# Fitting an antibody to an MDMPI C-terminal domain

A histidine, the only aromatic residue at the site, sits on an alanine-rich helix beside a set of strands. This surface belongs to the target, an MDMPI C-terminal domain-containing protein from Thermomonosporaceae.

Target sequence: MDDGRTPELRLAALAAHLSARRLDVGLDSRGLRVRKAQAKGHVEDTISCRVRPEDGGRLWYFTSGGEPIAPADRVTDAAVFVLGHLAGEGR

Starting antibody Fv: VH: EVKLVESGGGLVKPGGSLKLSCAASGFNFDDYIYSWIRQTPEKRLEWVATIYVIEGLTYYPDSVKGRFTISKDNARNTLYLQMSSLRSGDTALYYCTRYHFFDPDSNVWGQGTTVTVSS VL: DVLMTQTPLSLPVSLGDQASISCRSSQSLEDFSGNSPVEWYLQKPGQSPKLLIYKVSNRASGVPDRFSGSGSGTDFTLKISRVEAEDLGVYYCFQNDLTHWTFGSGTKLEIK

This is the structural model for those sequences.
Amino acid sequence: MDDGRTPELRLAALAAHLSARRLDVGLDSRGLRVRKAQAKGHVEDTISCRVRPEDGGRLWYFTSGGEPIAPADRVTDAAVFVLGHLAGEGR
Amino acid sequence: EVKLVESGGGLVKPGGSLKLSCAASGFNFDDYIYSWIRQTPEKRLEWVATIYVIEGLTYYPDSVKGRFTISKDNARNTLYLQMSSLRSGDTALYYCTRYHFFDPDSNVWGQGTTVTVSS
Amino acid sequence: DVLMTQTPLSLPVSLGDQASISCRSSQSLEDFSGNSPVEWYLQKPGQSPKLLIYKVSNRASGVPDRFSGSGSGTDFTLKISRVEAEDLGVYYCFQNDLTHWTFGSGTKLEIK
């Protein structure tokens, strides 16, 4: 039986990847808070994990603004996306 | 009933190899993080390996990195620890554990399996 | 790697006494959300360790309110307000920084 706790463990996996890549992370019931420290302040976001109906009901990571990041079984791809997202490249 | 049962411990000579198993039952195996933690004869608890479920993402302390491999078989609901190049310092009672960051009350430890490394 | 230095190693008490156990980490454990992933476990003879406290100060289910945890940064404390016989055993502090897990050396709580 799939319980409602699987998305939380997917956030923990992403948190571990991002922590290894020197991002500040905080994991709680609201989601995965991520921050990139910079010389003059920092950039942050809160990542969520939930079902994406448009992709056959697979679990995905999302930005706080609702932008899809990657399927939650593609943790490395998600980490690369988050690093780019916080860097502001292409935004 | 939630259970973790370790097996595969025994007596091994230095330099030898041993594979431990941890059979999981009573819950969805795919939903948790798993670790091996050992308790030395001096009663110290030492973390040995962690696997994040599904991605195969694994972590090890330097003391065992390159010698130990944690793995799982979802079809059998079983966690493994492959140990090689064993040393006397690896002698311990090896526990498998289930862990969930958001539900610490769901953390479960098995009863342990003993590994003895002796000449 | 984070080191967890636990004191004392042995803590003799009389039943009804207050007990206090200290754990110090080699670096701050506070994450970005302000949480520290510090847990306390009790291992009774012949048993596996059991969770008492998580995230510094939250009691696990079924843990009596005579147990309390506190601390921040590098310094963490477990207190037992009135020791009972079922509290005897070895206490371990623990940290989990998502990739590496570290236990303290343990404190044996025993009768004087």

All structures and binding effects here are computed rather than measured. Numbering is sequential along each chain. Antibody residues are marked heavy or light; unmarked residues are the target's. Each trial modifies the running best and is compared with it.

## The helix and its neighbouring strand

Problem: Heavy Tyr59 touches Ala16, and heavy Phe102 touches Glu8, Leu27 and Asp28. Characterise the effect of heavy Y59H with heavy F102N.

Solution: Predicted binding suffers greatly. No reliable pose emerges. Both replacements are smaller and more polar, which may weaken nonpolar packing.

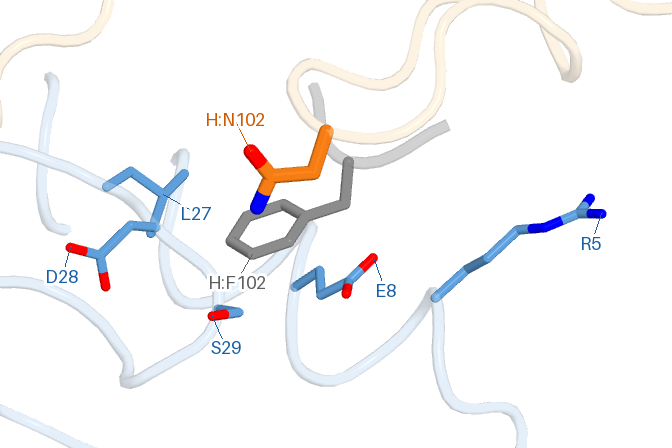
Heavy F102N near Glu8, Leu27 and Asp28, with the old side chain gray, the new one orange and target residues blue. Dashes in these pictures mark polar contacts in a single prediction; the discussion ignores those that don't recur across predictions.

Problem: Light Leu98, in CDR-L3, meets Ala15 and Ala16. Would skipping light L98F mean missing a better binder?

Solution: Yes, it is predicted to bind better and becomes the running best. The ring keeps both alanines and adds Val25 and Leu27, apparently bridging a hydrophobic patch between helix and strand. Heavy Glu55 also gains a salt bridge with Arg10.

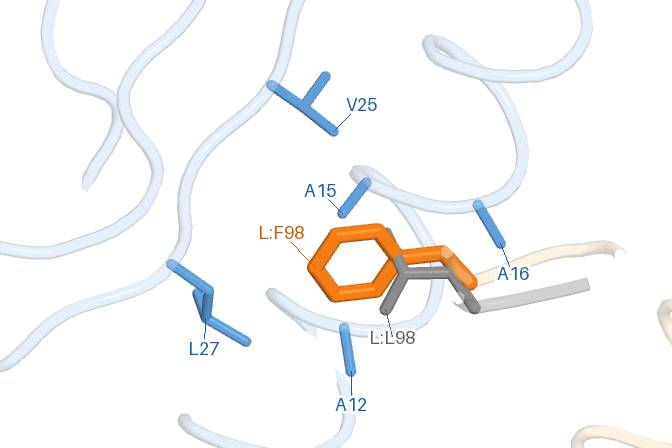
Light L98F near Ala15, Ala16, Val25 and Leu27.

Problem: Heavy Asp31 grazes Asp2, Thr6 and Leu9; heavy Phe102 contacts Glu8 and Leu27. What affinity change is expected from heavy D31L with heavy F102K?

Solution: A large predicted decrease. The leucine makes only glancing contacts. The lysine keeps both partners and hydrogen-bonds to the Asp28 backbone, but its charge may be costly beside Leu27. The Arg10 salt bridge also disappears.

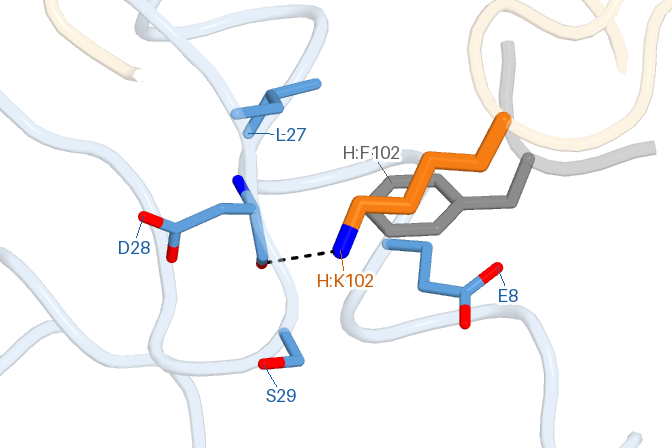
Heavy F102K near Glu8, Leu27 and Asp28.

Problem: Heavy Glu55 pairs with Arg10 and touches Ala13 and Val75; heavy Tyr59 rests on Ala16. How does heavy E55L with heavy Y59K affect binding?

Solution: Modelled binding suffers badly. The complex cannot be placed reliably. Losing an acid and adding a base plausibly suits this arginine-bearing helix poorly.

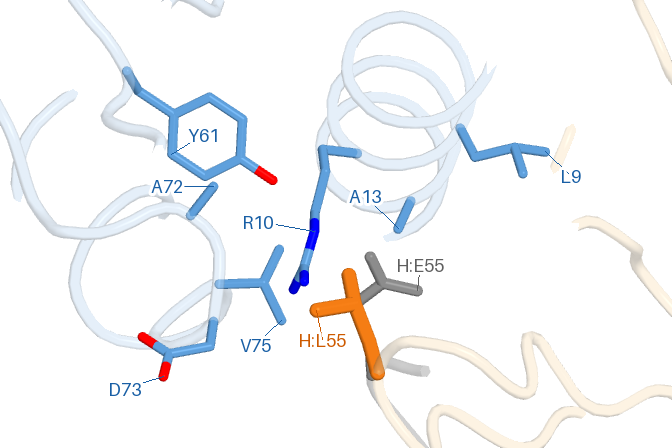
Heavy E55L near Arg10, Ala13 and Val75.

Problem: Heavy Phe102, in CDR-H3, lies against Glu8 and Leu27. Would dropping heavy F102L from the panel forfeit a better binder?

Solution: No, predicted binding is about the same, and phenylalanine stays. Leucine keeps both contacts and adds Asp28, suggesting that a ring is unnecessary here. Heavy His100 gains a hydrogen bond to Glu8, while the Arg10 salt bridge is lost.

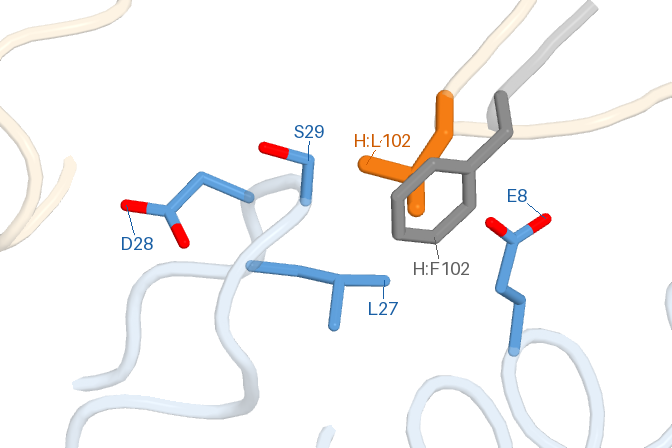
Heavy F102L near Glu8, Leu27 and Asp28.

## The helix face and the strand edge

Problem: Heavy Tyr52 covers Ala12, Ala13 and Ala16; light Phe32 lies on Arg33, Val34 and Arg35. What happens to affinity with heavy Y52E plus light F32V?

Solution: It is predicted to decrease. Valine still packs on the strands, but glutamate only brushes Ala13 and His17. A charged group probably covers alanine methyls poorly.

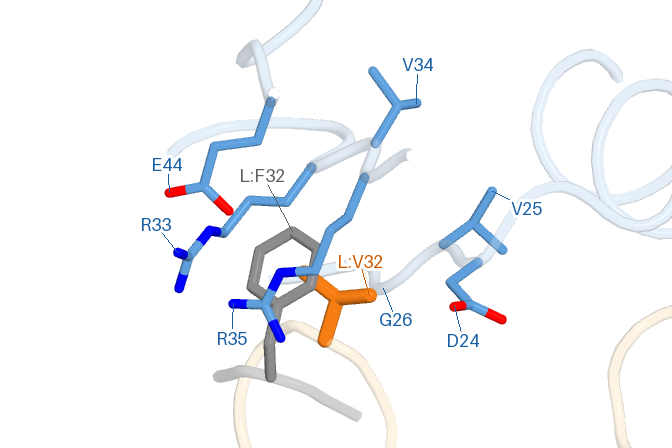
Light F32V near Asp24, Val25, Arg33 and Arg35.

Problem: Heavy Tyr59 contacts Ala16, while light Phe98 spans Ala15, Ala16, Val25 and Leu27. Characterise heavy Y59S with light F98H.

Solution: Predicted binding suffers. Serine makes no lasting contact, and histidine retains only Val25 and Leu27. Both withdraw from Ala16, a likely cost.

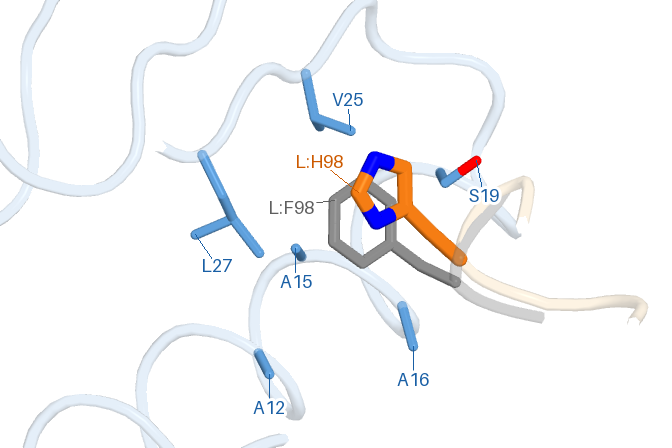
Light F98H near Ala15, Ala16, Val25 and Leu27.

Problem: Heavy Glu55 engages Arg10, Ala13 and Val75; light Phe32 meets Arg33, Val34 and Arg35. Would omitting heavy E55S with light F32Y overlook a better binder?

Solution: No, computed binding declines sharply. There is no trustworthy pose to inspect. Serine cannot form the salt bridge, though the added hydroxyl on the ring may also matter.

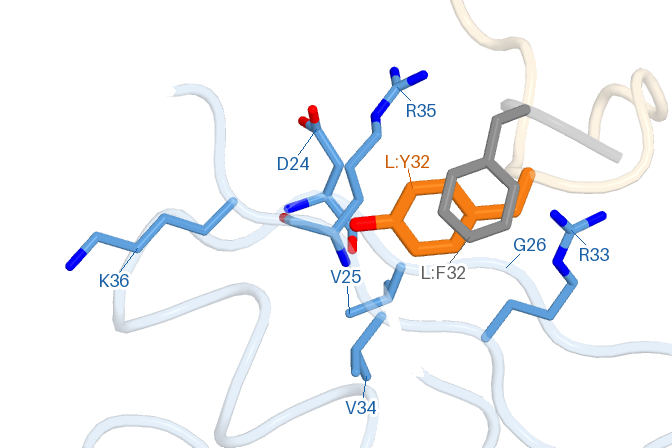
Light F32Y near Arg33, Val34 and Arg35, with the variant laid onto the earlier design's pose.

Problem: Heavy Tyr32 packs against and hydrogen-bonds to Arg5; light Asp31 touches Gly26. What is the expected affinity change for heavy Y32N with light D31G?

Solution: A predicted decrease. Asparagine leaves Arg5 and merely grazes Leu9, while glycine has no persistent contact. Lost packing or a floppier CDR-L1 could be responsible.

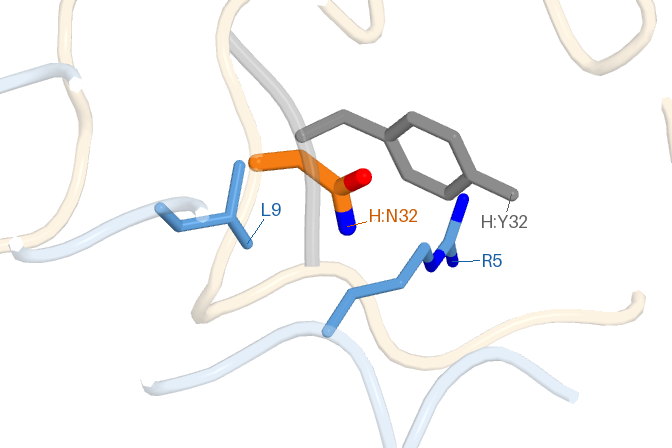
Heavy Y32N near Arg5 and Leu9.

## Along the target's strands

Problem: Heavy Phe102 touches Glu8 and Leu27, and light Asp31 touches Gly26. Characterise heavy F102L with light D31P.

Solution: Predicted binding improves, and both substitutions enter the running best. Leucine again adds Asp28. Proline packs on Asp24, and its backbone hydrogen-bonds to Arg35. Since heavy F102L alone is neutral, the gain probably comes from proline or the combination. Proline may stiffen the loop, and it removes an acid near Asp24.

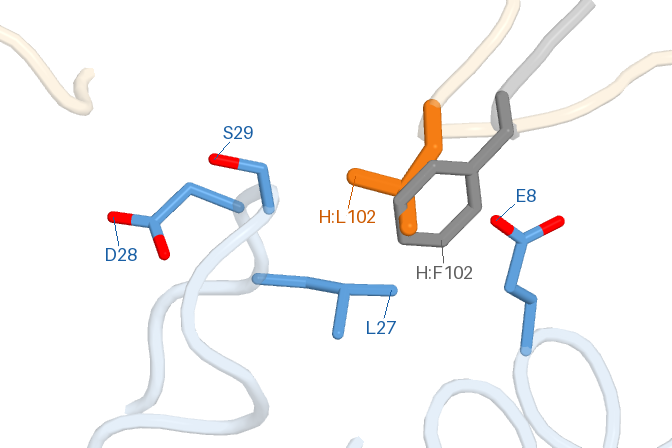
Heavy F102L near Glu8, Leu27 and Asp28.

Problem: Light Phe32 now covers Asp24 through Gly26 and Arg33 through Arg35; light Thr99 touches Ala16. Would leaving out light F32Y with light T99S cost a better binder?

Solution: No, modelled binding declines. Tyrosine loses Asp24 and Gly26, serine scarcely reaches Ala16, and light Pro31 loses both its contacts. The extra hydroxyl may disturb the loop, and threonine's methyl may be missed.

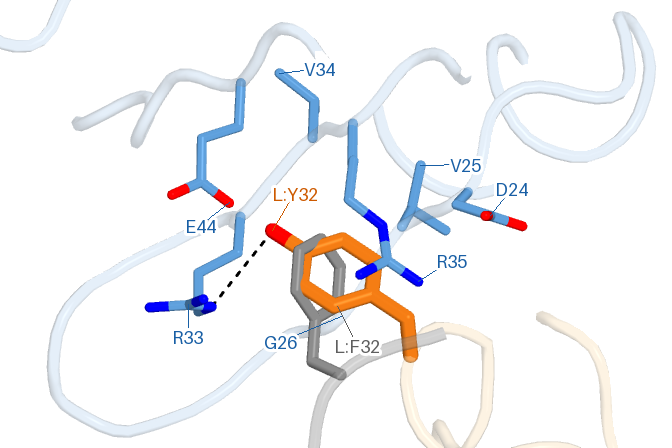
Light F32Y near Asp24, Val25, Gly26, Arg33 and Arg35.

Problem: Light Glu30 and light Ser36 lack steady target contacts. How should affinity change with light E30S plus light S36T?

Solution: The prediction shows no change to speak of, so neither is kept. Light Ser30 hydrogen-bonds to the Val25 backbone, while light Thr36 stays unengaged. Light Pro31 loses its bond to Arg35, perhaps cancelling the gain.

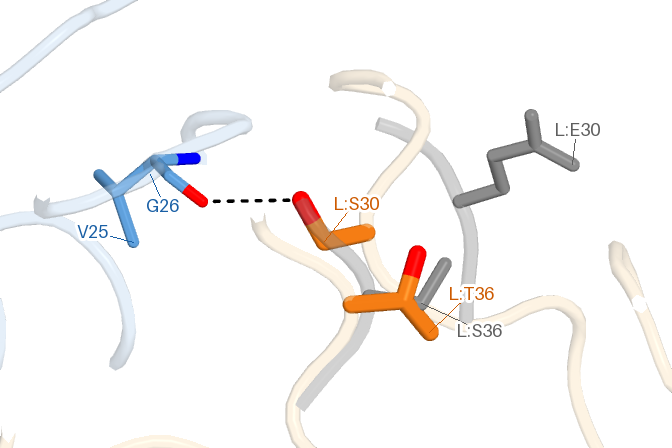
Light E30S and light S36T, with Val25 and Gly26.

Problem: Heavy Leu102 contacts Glu8, Leu27 and Asp28; light Phe98 contacts Ala15, Ala16, Val25 and Leu27. Characterise heavy L102I with light F98S.

Solution: Predicted binding suffers severely. No dependable pose is found. Serine is probably too small for the hydrophobic patch, and isoleucine's earlier branching may also fit poorly.

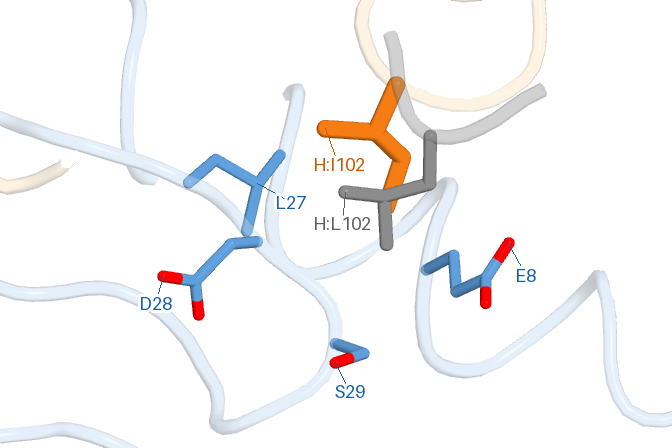
Heavy L102I near Glu8, Leu27 and Asp28.

## The alanine-rich helix

Problem: Heavy Tyr52, in CDR-H2, lies across Ala12, Ala13 and Ala16. Would passing over heavy Y52T mean missing a better binder?

Solution: No, predicted binding declines steeply. Threonine touches only His17, and the pose shifts. This single substitution suggests that the broad ring anchors the antibody on the flat alanine face.

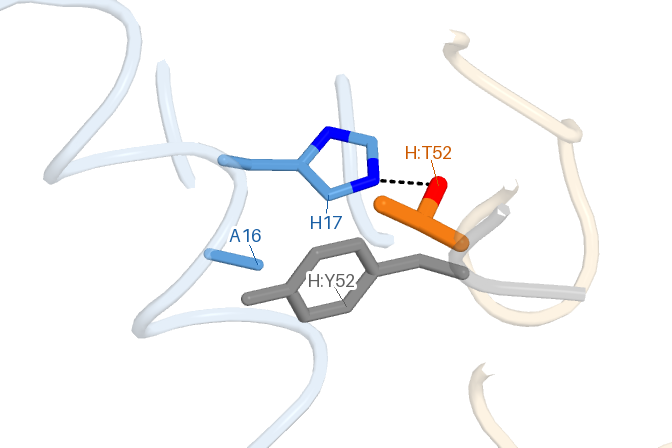
Heavy Y52T near Ala16 and His17, with the old binder laid onto the new pose.

Problem: Heavy Leu102 meets Glu8, Leu27 and Asp28, while light Phe98 meets Ala15, Ala16, Val25 and Leu27. What affinity change follows heavy L102N with light F98M?

Solution: A large computed decrease. The pose is too uncertain to read. Polar asparagine and flexible methionine may both cover Leu27 less well.

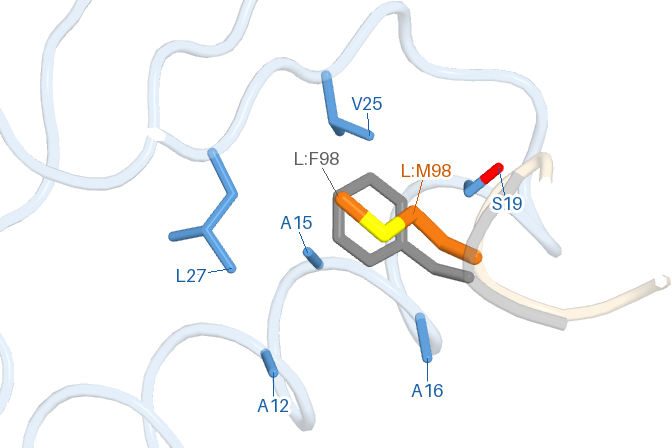
Light F98M near Ala15, Ala16, Val25 and Leu27.

Problem: Heavy Val53 has no stable target contact, and the backbone of light Asp97 hydrogen-bonds to Ser19. Characterise heavy V53I with light D97N.

Solution: Predicted binding improves, and both join the running best. Isoleucine remains off the target and asparagine keeps the same backbone bond, so the contacts leave the gain unexplained.

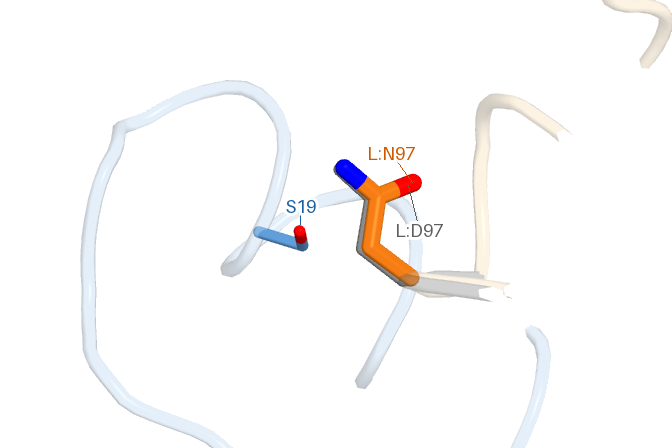
Light D97N near Ser19.

## What this target wants

The overall best carries heavy V53I and F102L with light D31P, D97N and L98F. It is predicted to bind far better than the start, with a confidently modelled interface.

Final sequence: VH: EVKLVESGGGLVKPGGSLKLSCAASGFNFDDYIYSWIRQTPEKRLEWVATIYIIEGLTYYPDSVKGRFTISKDNARNTLYLQMSSLRSGDTALYYCTRYHFLDPDSNVWGQGTTVTVSS VL: DVLMTQTPLSLPVSLGDQASISCRSSQSLEPFSGNSPVEWYLQKPGQSPKLLIYKVSNRASGVPDRFSGSGSGTDFTLKISRVEAEDLGVYYCFQNNFTHWTFGSGTKLEIK

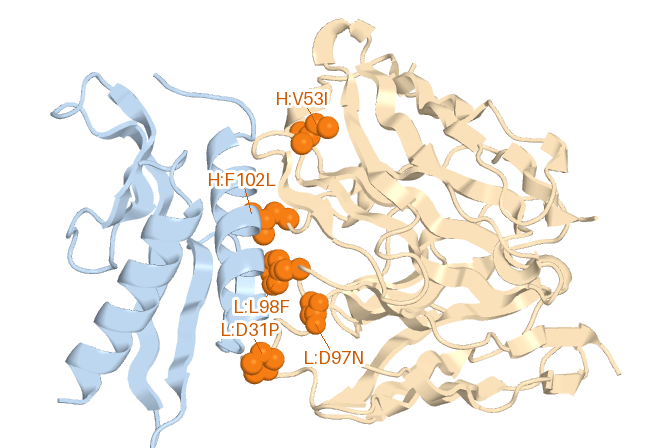
The final complex, with the target pale blue, the binder pale orange and side chains differing from the start as orange spheres.

The predictions favor broad rings on the nonpolar surface: heavy Tyr52 over the helix alanines and light Phe98 between helix and strand, each supported by a single substitution. Heavy position 102 accepts leucine or phenylalanine against Leu27. On evidence from paired substitutions, the predictions also favor light Pro31 and light Phe32 along the strands, heavy Tyr59 on Ala16, heavy Tyr32 on Arg5 and an acid at heavy 55 facing Arg10.

They argue against small or polar replacements for these rings, tyrosine at light 32, and asparagine, lysine or isoleucine at heavy 102. Apart from heavy Y52T, those changes appear only in pairs, so their individual costs remain uncertain.